Scientist: The target is an HhH-GPD domain-containing protein from a marine sediment metagenome.

Target sequence: MTDNELSLWELQARLIYAVLVAGKSAEFAEMKTLALVGNRVDDLPFQIINDHIVCGDIEDWLRRERTGSYGRLVKCLPDLIRLDPHNCTIQELEAVHGVGPKTSRFYILWTRPDAMCAALDTHVLKWLRSLGYDAPKSTPQTGARYEELEQAFLREAKERGTTPRELDYEIWAWYATRGNQ

Starting binder: MISEKQAKNFLKQFEKTSSELRDEAKKVLEKNKDKEDLPEEALELQKKARKELKEKGIKVDGRGH

The predicted pose of the binder on its target:
């Protein structure tokens, strides 16, 4: 169930962030999300995007704001803004161009306190290996393998008396700065 | 080995918590300075920190990847 303290504006912004952060740093994605929608907080983020789609200048806009990933985002955003951020499923998220199993589950974890899923990034996978799981170095692309490792993550959260959302944060918080060393 | 930057960022998670929890964070960090993986005691301490901050009404950012 989506966190009721998150406004519709915030949910839409987080969904945009989730697709921008793919292959980029968190700092980059935050900066670009604000550049795209942060100046117009009286307008919903999806409305801002839709206005550019209707005007036919969405690619030019993304290039002016220097988001990168222009081909992917031009295809992604029209599908993305059709989603219901409160109620969309992982399957509906994965149906969006450029949204895979990790990106979809990251959004769900970030917006739903009771989410029962895992965003299997390199750090979560490393952590699972440290516990003895046979986890690969990068996000599994097959559904069966992803689900198997996801269940392992969910069992670990349950055994530790925490939630998948909290465990995901705690793993991230430990590893967040290692790449700069 | 835990880098100086990682150590600084780990301790930053505790800066608005009680002095007892901040002292525990320093001890856990020193005890585990040779570790690359997330040690169980660091995990538990991070959990305690988030709980304490939430009880105080301090926002805790749920970070993505």
């Amino acid at each position: 169930m989506t966190d009721n303290e998150l406004s519709l504006w915030e949910l839409q912004a987080r969904l945009i962030y989730a697709v921008l952060v793919a292959g980029k740093s968190a700092e980059f994605a935050e900066m670009k999300t604000l550049a795209l929608v942060g100046n117009r907080v009286d307008d919903l983020p999806f409305q801002i995007i839709n206005d550019h789609i209707v005007c036919g200048d969405i690619e030019d806009w993304l290039r002016r704001e220097r988001t990168g990933s222009y081909g992917r985002l031009v295809k992604c955003l029209p599908d993305l803004i059709r989603l219901d951020p409160h109620n969309c499923t992982i399957q509906e998220l994965e149906a969006v161009h450029g949204v895979g199993p990790k990106t979809s589950r990251f959004y769900i974890l970030w917006t739903r306190p009771d989410a029962m899923c895992a965003a299997l990034d390199t750090h979560v996978l490393k952590w699972l290996r440290s516990l003895g799981y046979d986890a690969p170095k990068s996000t599994p692309q097959t559904g069966a393998r992803y689900e198997e490792l996801e269940q392992a993550f969910l069992r670990e959260a349950k055994e530790r008396g925490t939630t998948p959302r909290e465990l995901d944060y705690e793993i991230w918080a430990w590893y967040a700065t290692r790449g700069n060393q | 080995m835990i880098s100086e930057k990682q150590a600084k960022n780990f301790l930053k998670q505790f800066e608005k918590t009680s002095s007892e929890l901040r002292d525990e964070a320093k001890k856990v960090l020193e005890k585990n300075k040779d570790k690359e993986d997330l040690p169980e005691e660091a995990l538990e301490l991070q959990k305690k920190a988030r709980k304490e901050l939430k009880e105080k009404g301090i926002k805790v950012d749920g970070r993505g990847h």

Colleague: The structures and binding effects, however plausible, are computed rather than measured.

Scientist: What comes of tyrosine in place of the binder's Ala42, arginine in place of Lys47 and methionine in place of Arg50?

Colleague: The modelled interaction gets weaker. Positions 42 and 47 keep their contacts, but methionine cannot repeat Arg50's salt bridge to target Glu166, a plausible cost. The starting design remains the parent, the design each step builds on.

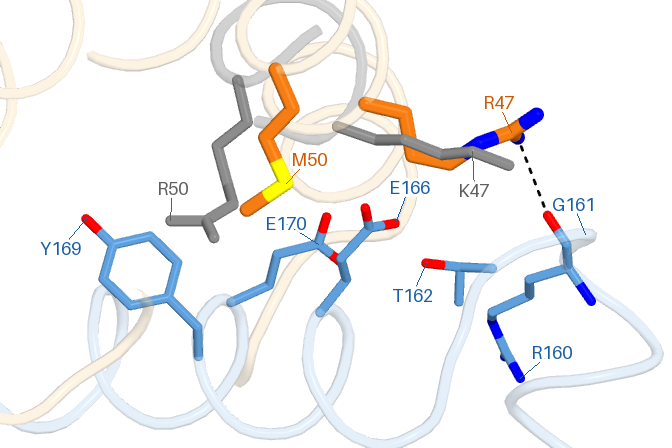
Arginine at 47 and methionine at 50 near target Arg160, Glu166 and Tyr169, with old side chains gray, new ones orange and target residues blue. Dashes in these pictures mark polar contacts in a single prediction; the discussion ignores those that don't recur across predictions.

Scientist: And arginine in place of Leu38, tyrosine in place of Leu43 and asparagine in place of His65?

Colleague: It gets much weaker in the model, with no reliable binding arrangement. Leu38 lies against target Trp127, Ile171 and Trp174, a hydrophobic patch that may suit a charge poorly.

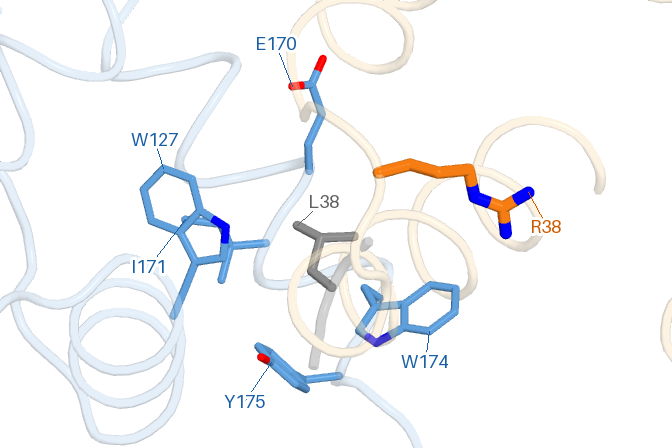
Arginine at 38, overlaid on the parent's pose, near target Trp127, Ile171 and Trp174.

Scientist: Lysine in place of Arg50, with phenylalanine in place of Arg63?

Colleague: Much weaker again, and the prediction cannot place the binder with confidence. Arg50 pairs with target Glu166, and Arg63 rests on target Trp172. Lysine keeps the charge, so the cause is unclear.

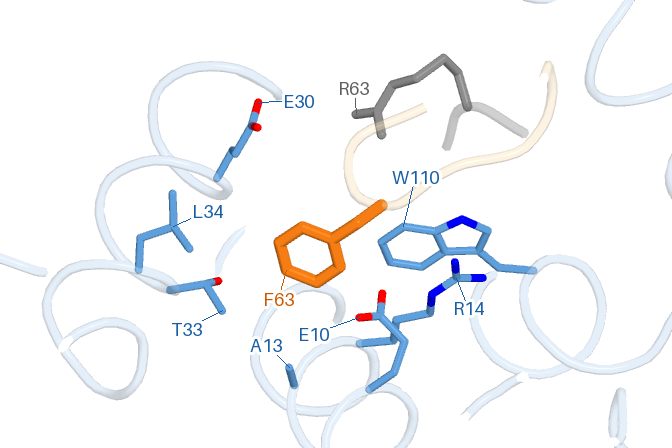
Phenylalanine at 63, overlaid on the parent's pose, near target Arg14, Glu30 and Trp110.

Scientist: What about arginine in place of Glu36, valine in place of Pro39 and glutamine in place of Glu40?

Colleague: The modelled interaction weakens sharply, leaving no dependable pose. Pro39 normally touches target Trp174, and neutral glutamine cannot reproduce Glu40's salt bridge to target Arg160. Either change could matter.

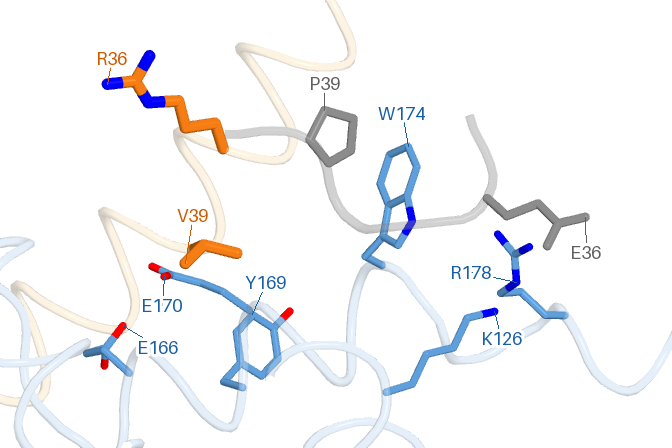
Arginine at 36 and valine at 39, overlaid on the parent's pose, near target Lys126, Trp174 and Arg178.

Scientist: Next, proline in place of Leu38, tyrosine in place of Arg63 and arginine in place of His65?

Colleague: The modelled interaction gets much stronger, making this the new parent. His65 only grazes target Trp172, whereas Arg65 forms salt bridges with target Asp121 and Asp168 and lies against Phe106 and Trp172. Arginine's flat, charged tip suits acids set among aromatic rings. Tyr63 leaves Trp172 for the target's Trp110 and Tyr169, and hydrogen-bonds to Asp168. Pro38 keeps the loop against target Trp127 and Trp174. The three substitutions share the credit.

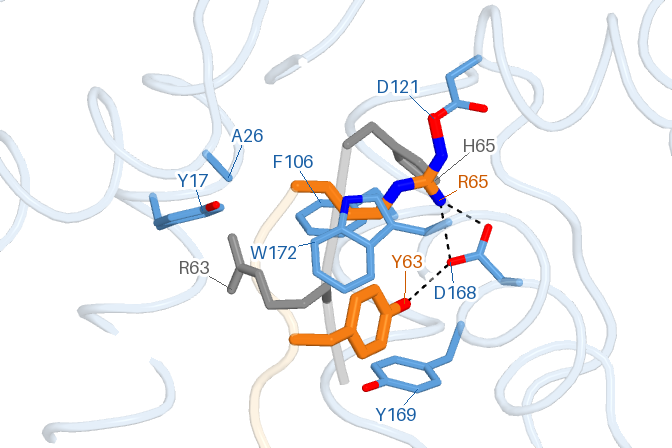
Arginine at 65 and tyrosine at 63 near target Phe106, Asp121, Asp168 and Trp172.

Scientist: How about tryptophan in place of Ile2 and proline in place of Ser3?

Colleague: That gives a weaker modelled interaction. Ile2 touches target Trp174, but the bulkier tryptophan meets Thr177 instead, and Pro3 makes no lasting contact. Binder Asn9 also loses its hydrogen bond to the backbone of target Ala173.

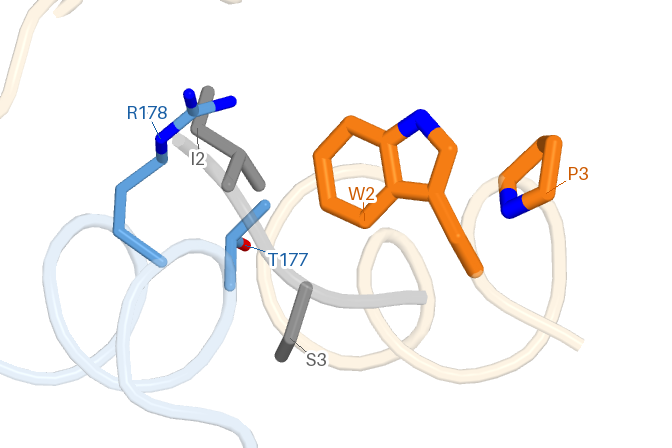
Tryptophan at 2 and proline at 3 near target Thr177 and Arg178, with the parent overlaid.

Scientist: Arginine in place of Glu36, asparagine in place of Asp37 and glutamate in place of Gly64?

Colleague: Far weaker in the model, without a trustworthy pose. In this parent, Glu36 pairs with target Lys126, which arginine would probably repel. Asp37's hydrogen bond to target Tyr175 is also at risk, and glutamate may crowd the spot where Gly64 skims target Trp110.

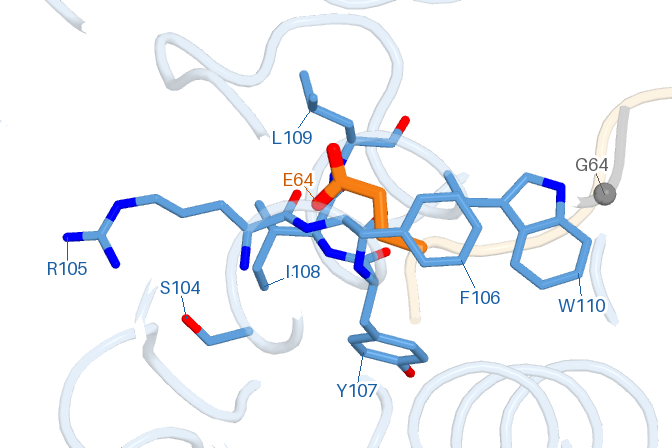
Glutamate at 64, overlaid on the parent's pose, near target Phe106 and Trp110.

Scientist: What follows from valine in place of Gln46 and proline in place of Arg65?

Colleague: The modelled interaction weakens, and the binder shifts. Valine trades a hydrogen bond to target Glu170's backbone for packing against Tyr169, Glu170 and Ala173. Pro65 reaches only target Trp110, and giving up arginine's salt bridges seems the likelier cost.

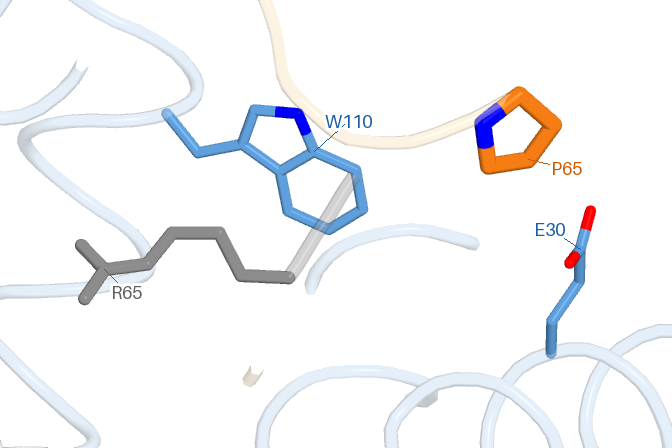
Proline at 65 near target Glu30 and Trp110, with the parent overlaid.

Scientist: Leucine in place of Asp37, valine in place of Pro38 and arginine in place of Glu40?

Colleague: A much weaker interaction is predicted, and the binder's position becomes uncertain. Leucine's side chain cannot hydrogen-bond to target Tyr175, valine loosens the loop, and Arg40 would face a like charge in target Arg160. Any of these might contribute.

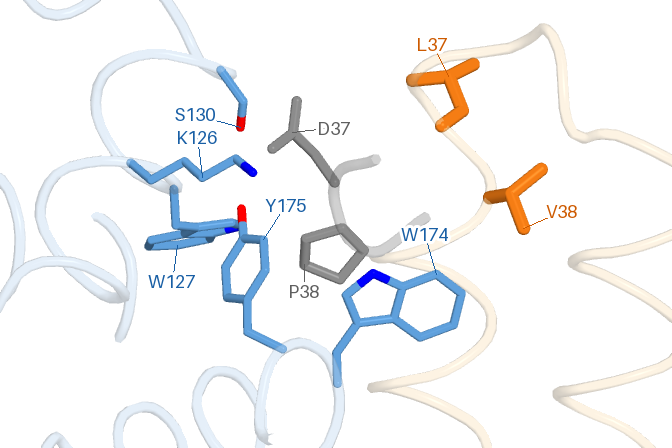
Leucine at 37 and valine at 38, overlaid on the parent's pose, near target Trp127, Ser130 and Tyr175.

Scientist: Suppose we take methionine in place of Glu40, phenylalanine in place of Ala42 and proline in place of Tyr63?

Colleague: The modelled interaction becomes far weaker, and no convincing complex emerges. Methionine cannot pair with target Arg160, and proline lacks the hydroxyl that Tyr63 offers target Asp168. Phenylalanine may also crowd target Trp174.

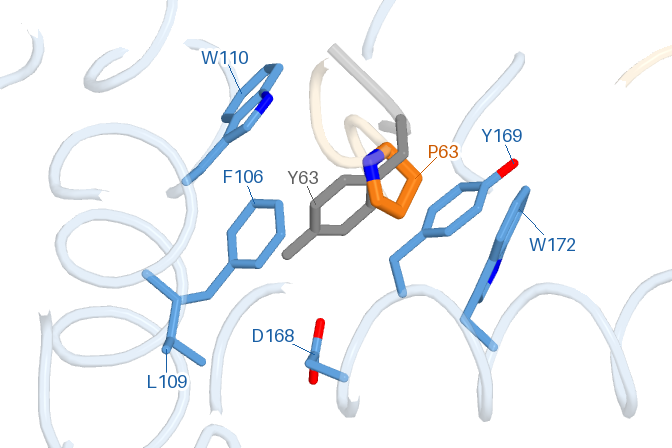
Proline at 63 near target Trp110, Asp168 and Tyr169.

Scientist: Proline in place of Phe10, and glutamine in place of both Leu43 and Arg50?

Colleague: Here too it is much weaker in the model, with the pose unresolved. Proline could disrupt the first helix where Phe10 meets target Trp174. The glutamines remove a hydrophobic partner for target Trp127 and a charged one for Glu166.

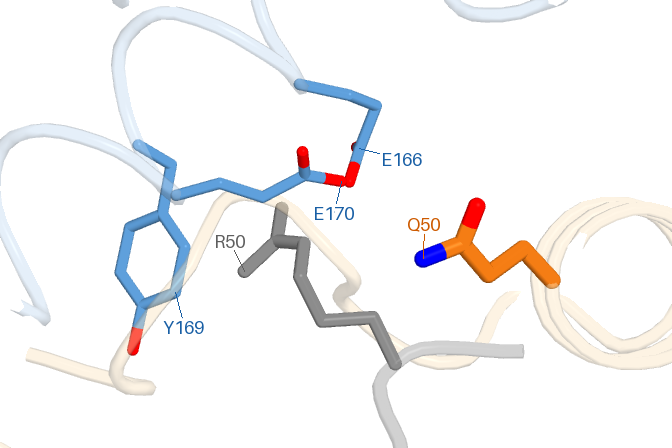
Glutamine at 50, overlaid on the parent's pose, near target Glu166 and Tyr169.

Scientist: What about isoleucine in place of Gln13 and glycine in place of Asp37?

Colleague: The modelled interaction gets much weaker. Ile13 only brushes target Ala173, where glutamine packs. Glycine gives up the contact with target Ser130 and the hydrogen bond to Tyr175. Binder Glu36 also loses its backbone hydrogen bond to target Trp174, suggesting a loosened loop.

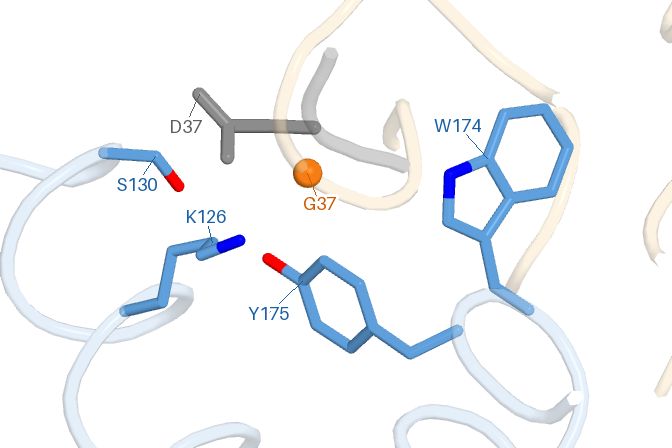
Glycine at 37 near target Ser130, Trp174 and Tyr175.

Scientist: And valine in place of Gln46, this time with phenylalanine in place of Gly62?

Colleague: This strengthens the modelled interaction and becomes the parent. Valine again trades the hydrogen bond for packing on target Tyr169, Glu170 and Ala173, a surface that plausibly suits a compact hydrophobic group. Binder Gln13 gains a hydrogen bond to target Tyr169. Phe62 hardly reaches target Arg14, but its neighbour Tyr63 now rests there, so valine cannot take sole credit.

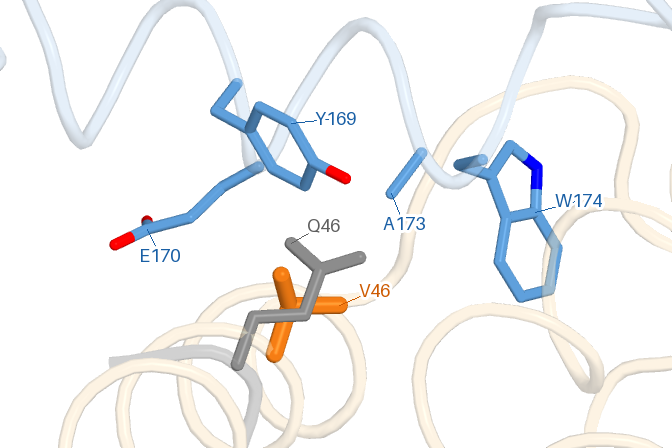
Valine at 46 near target Tyr169, Glu170 and Ala173.

Scientist: Asparagine in place of Gln6, valine in place of Asp61 and glutamine in place of Phe62?

Colleague: The model makes the interaction far weaker. The shorter Asn6 keeps a hydrogen bond to target Tyr175's backbone but loses the packing, and binder Asn9 loses its bond to target Ala173. Positions 61 and 62 have little contact either way, so the size of the drop is hard to explain.

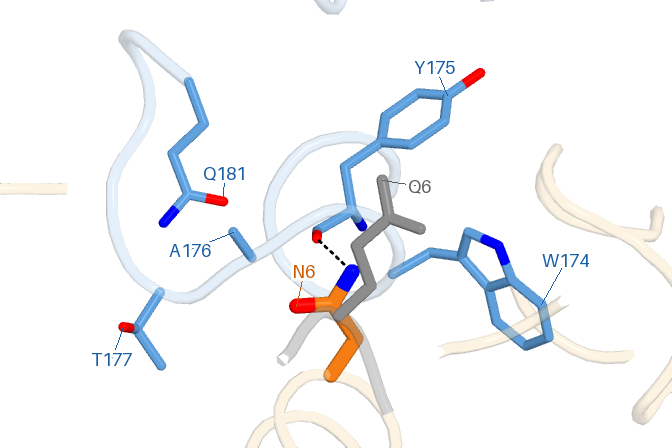
Asparagine at 6 near target Trp174, Tyr175 and Thr177.

Scientist: Glycine in place of Ala42, and phenylalanine in place of both Leu43 and Arg65?

Colleague: The modelled interaction weakens greatly. Gly42 no longer touches target Trp174, though Phe43 adds contacts with target Leu167 and Ile171. Phe65 moves to the surface around target Arg14 and Trp110, abandoning Asp121 and Asp168. The new packing apparently cannot offset the losses.

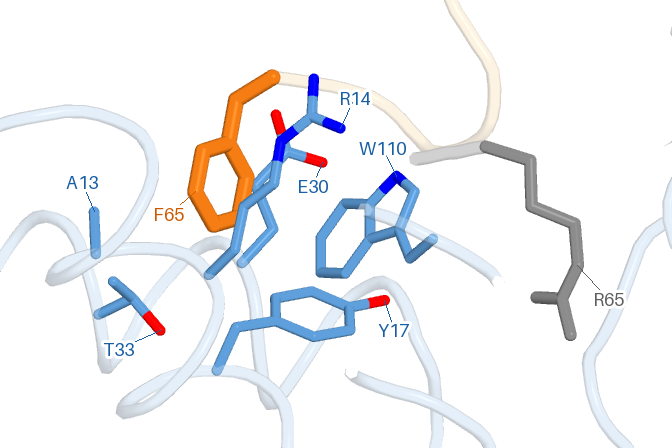
Phenylalanine at 65 near target Arg14, Tyr17 and Trp110, with the parent overlaid.

Scientist: What happens with glutamate in place of Asp37, valine in place of Pro38 and glutamine in place of Arg65?

Colleague: The modelled interaction is much weaker. Val38 keeps proline's partners, but the longer Glu37 misses the hydrogen bond to target Tyr175, and binder Glu36 parts from target Lys126. Neutral Gln65 touches only target Trp110, again leaving both aspartates without their binder partner.

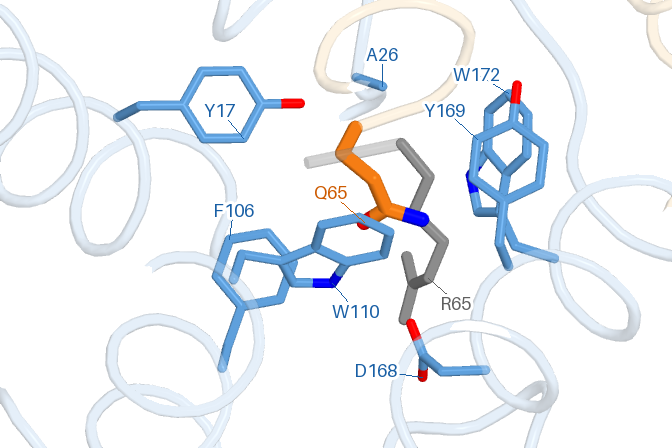
Glutamine at 65 near target Phe106, Trp110 and Asp168.

Scientist: Leucine in place of Ser3 and methionine in place of Leu43?

Colleague: The modelled interaction is essentially unchanged, so the parent stays. Position 3 contributes little contact either way, and methionine, similarly hydrophobic, covers target Trp127 and Glu170 as leucine does.

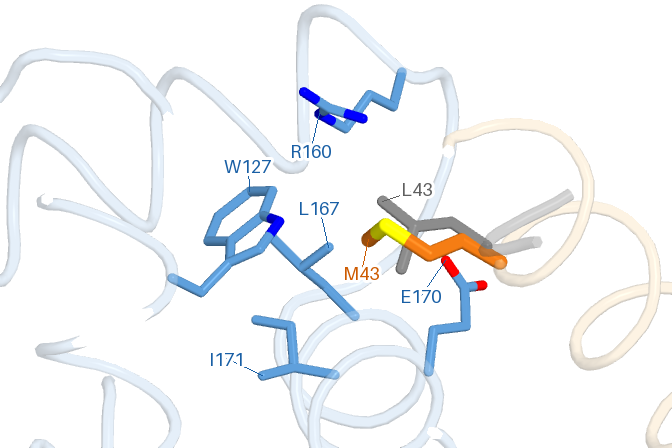
Methionine at 43 near target Trp127 and Glu170.

Scientist: Which design comes out best overall?

Colleague: The one carrying Pro38, Val46, Phe62, Tyr63 and Arg65, whose modelled interaction is much stronger than the starting binder's.

Final sequence: MISEKQAKNFLKQFEKTSSELRDEAKKVLEKNKDKEDPPEEALELVKKARKELKEKGIKVDFYGR

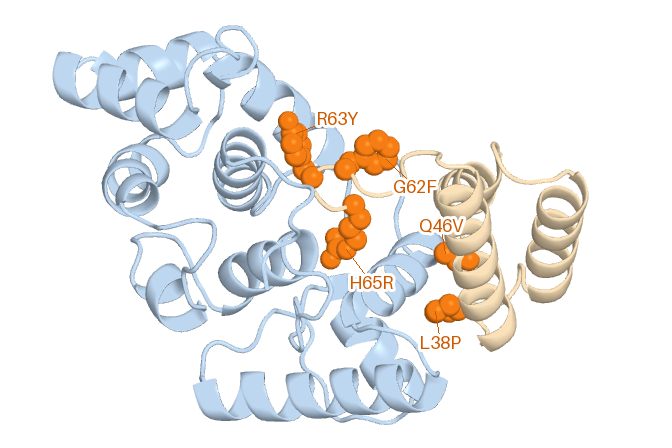
The final complex, with the target pale blue, the binder pale orange and side chains that differ from the start as orange spheres.

Scientist: So what does this target want from a binder?

Colleague: The predictions favor hydrophobic cover for target Trp174 from binder Ile2, Phe10, Pro38, Pro39 and Ala42. They favor leucine or methionine at 43 against target Trp127, valine at 46 by target Tyr169, and tyrosine at 63 by target Arg14 and Tyr17.

Around that core they favor matched charges: binder Arg65 with target Asp121 and Asp168, Arg50 with target Glu166, Glu40 with target Arg160, and Glu36 with target Lys126. Binder Asp37 and Gln6 supply hydrogen bonds to target Tyr175.

They argue against neutralizing or reversing those charges, replacing Asp37, or putting glycine or a large ring at 42. Since the substitutions come in groups, each single-position preference remains an inference.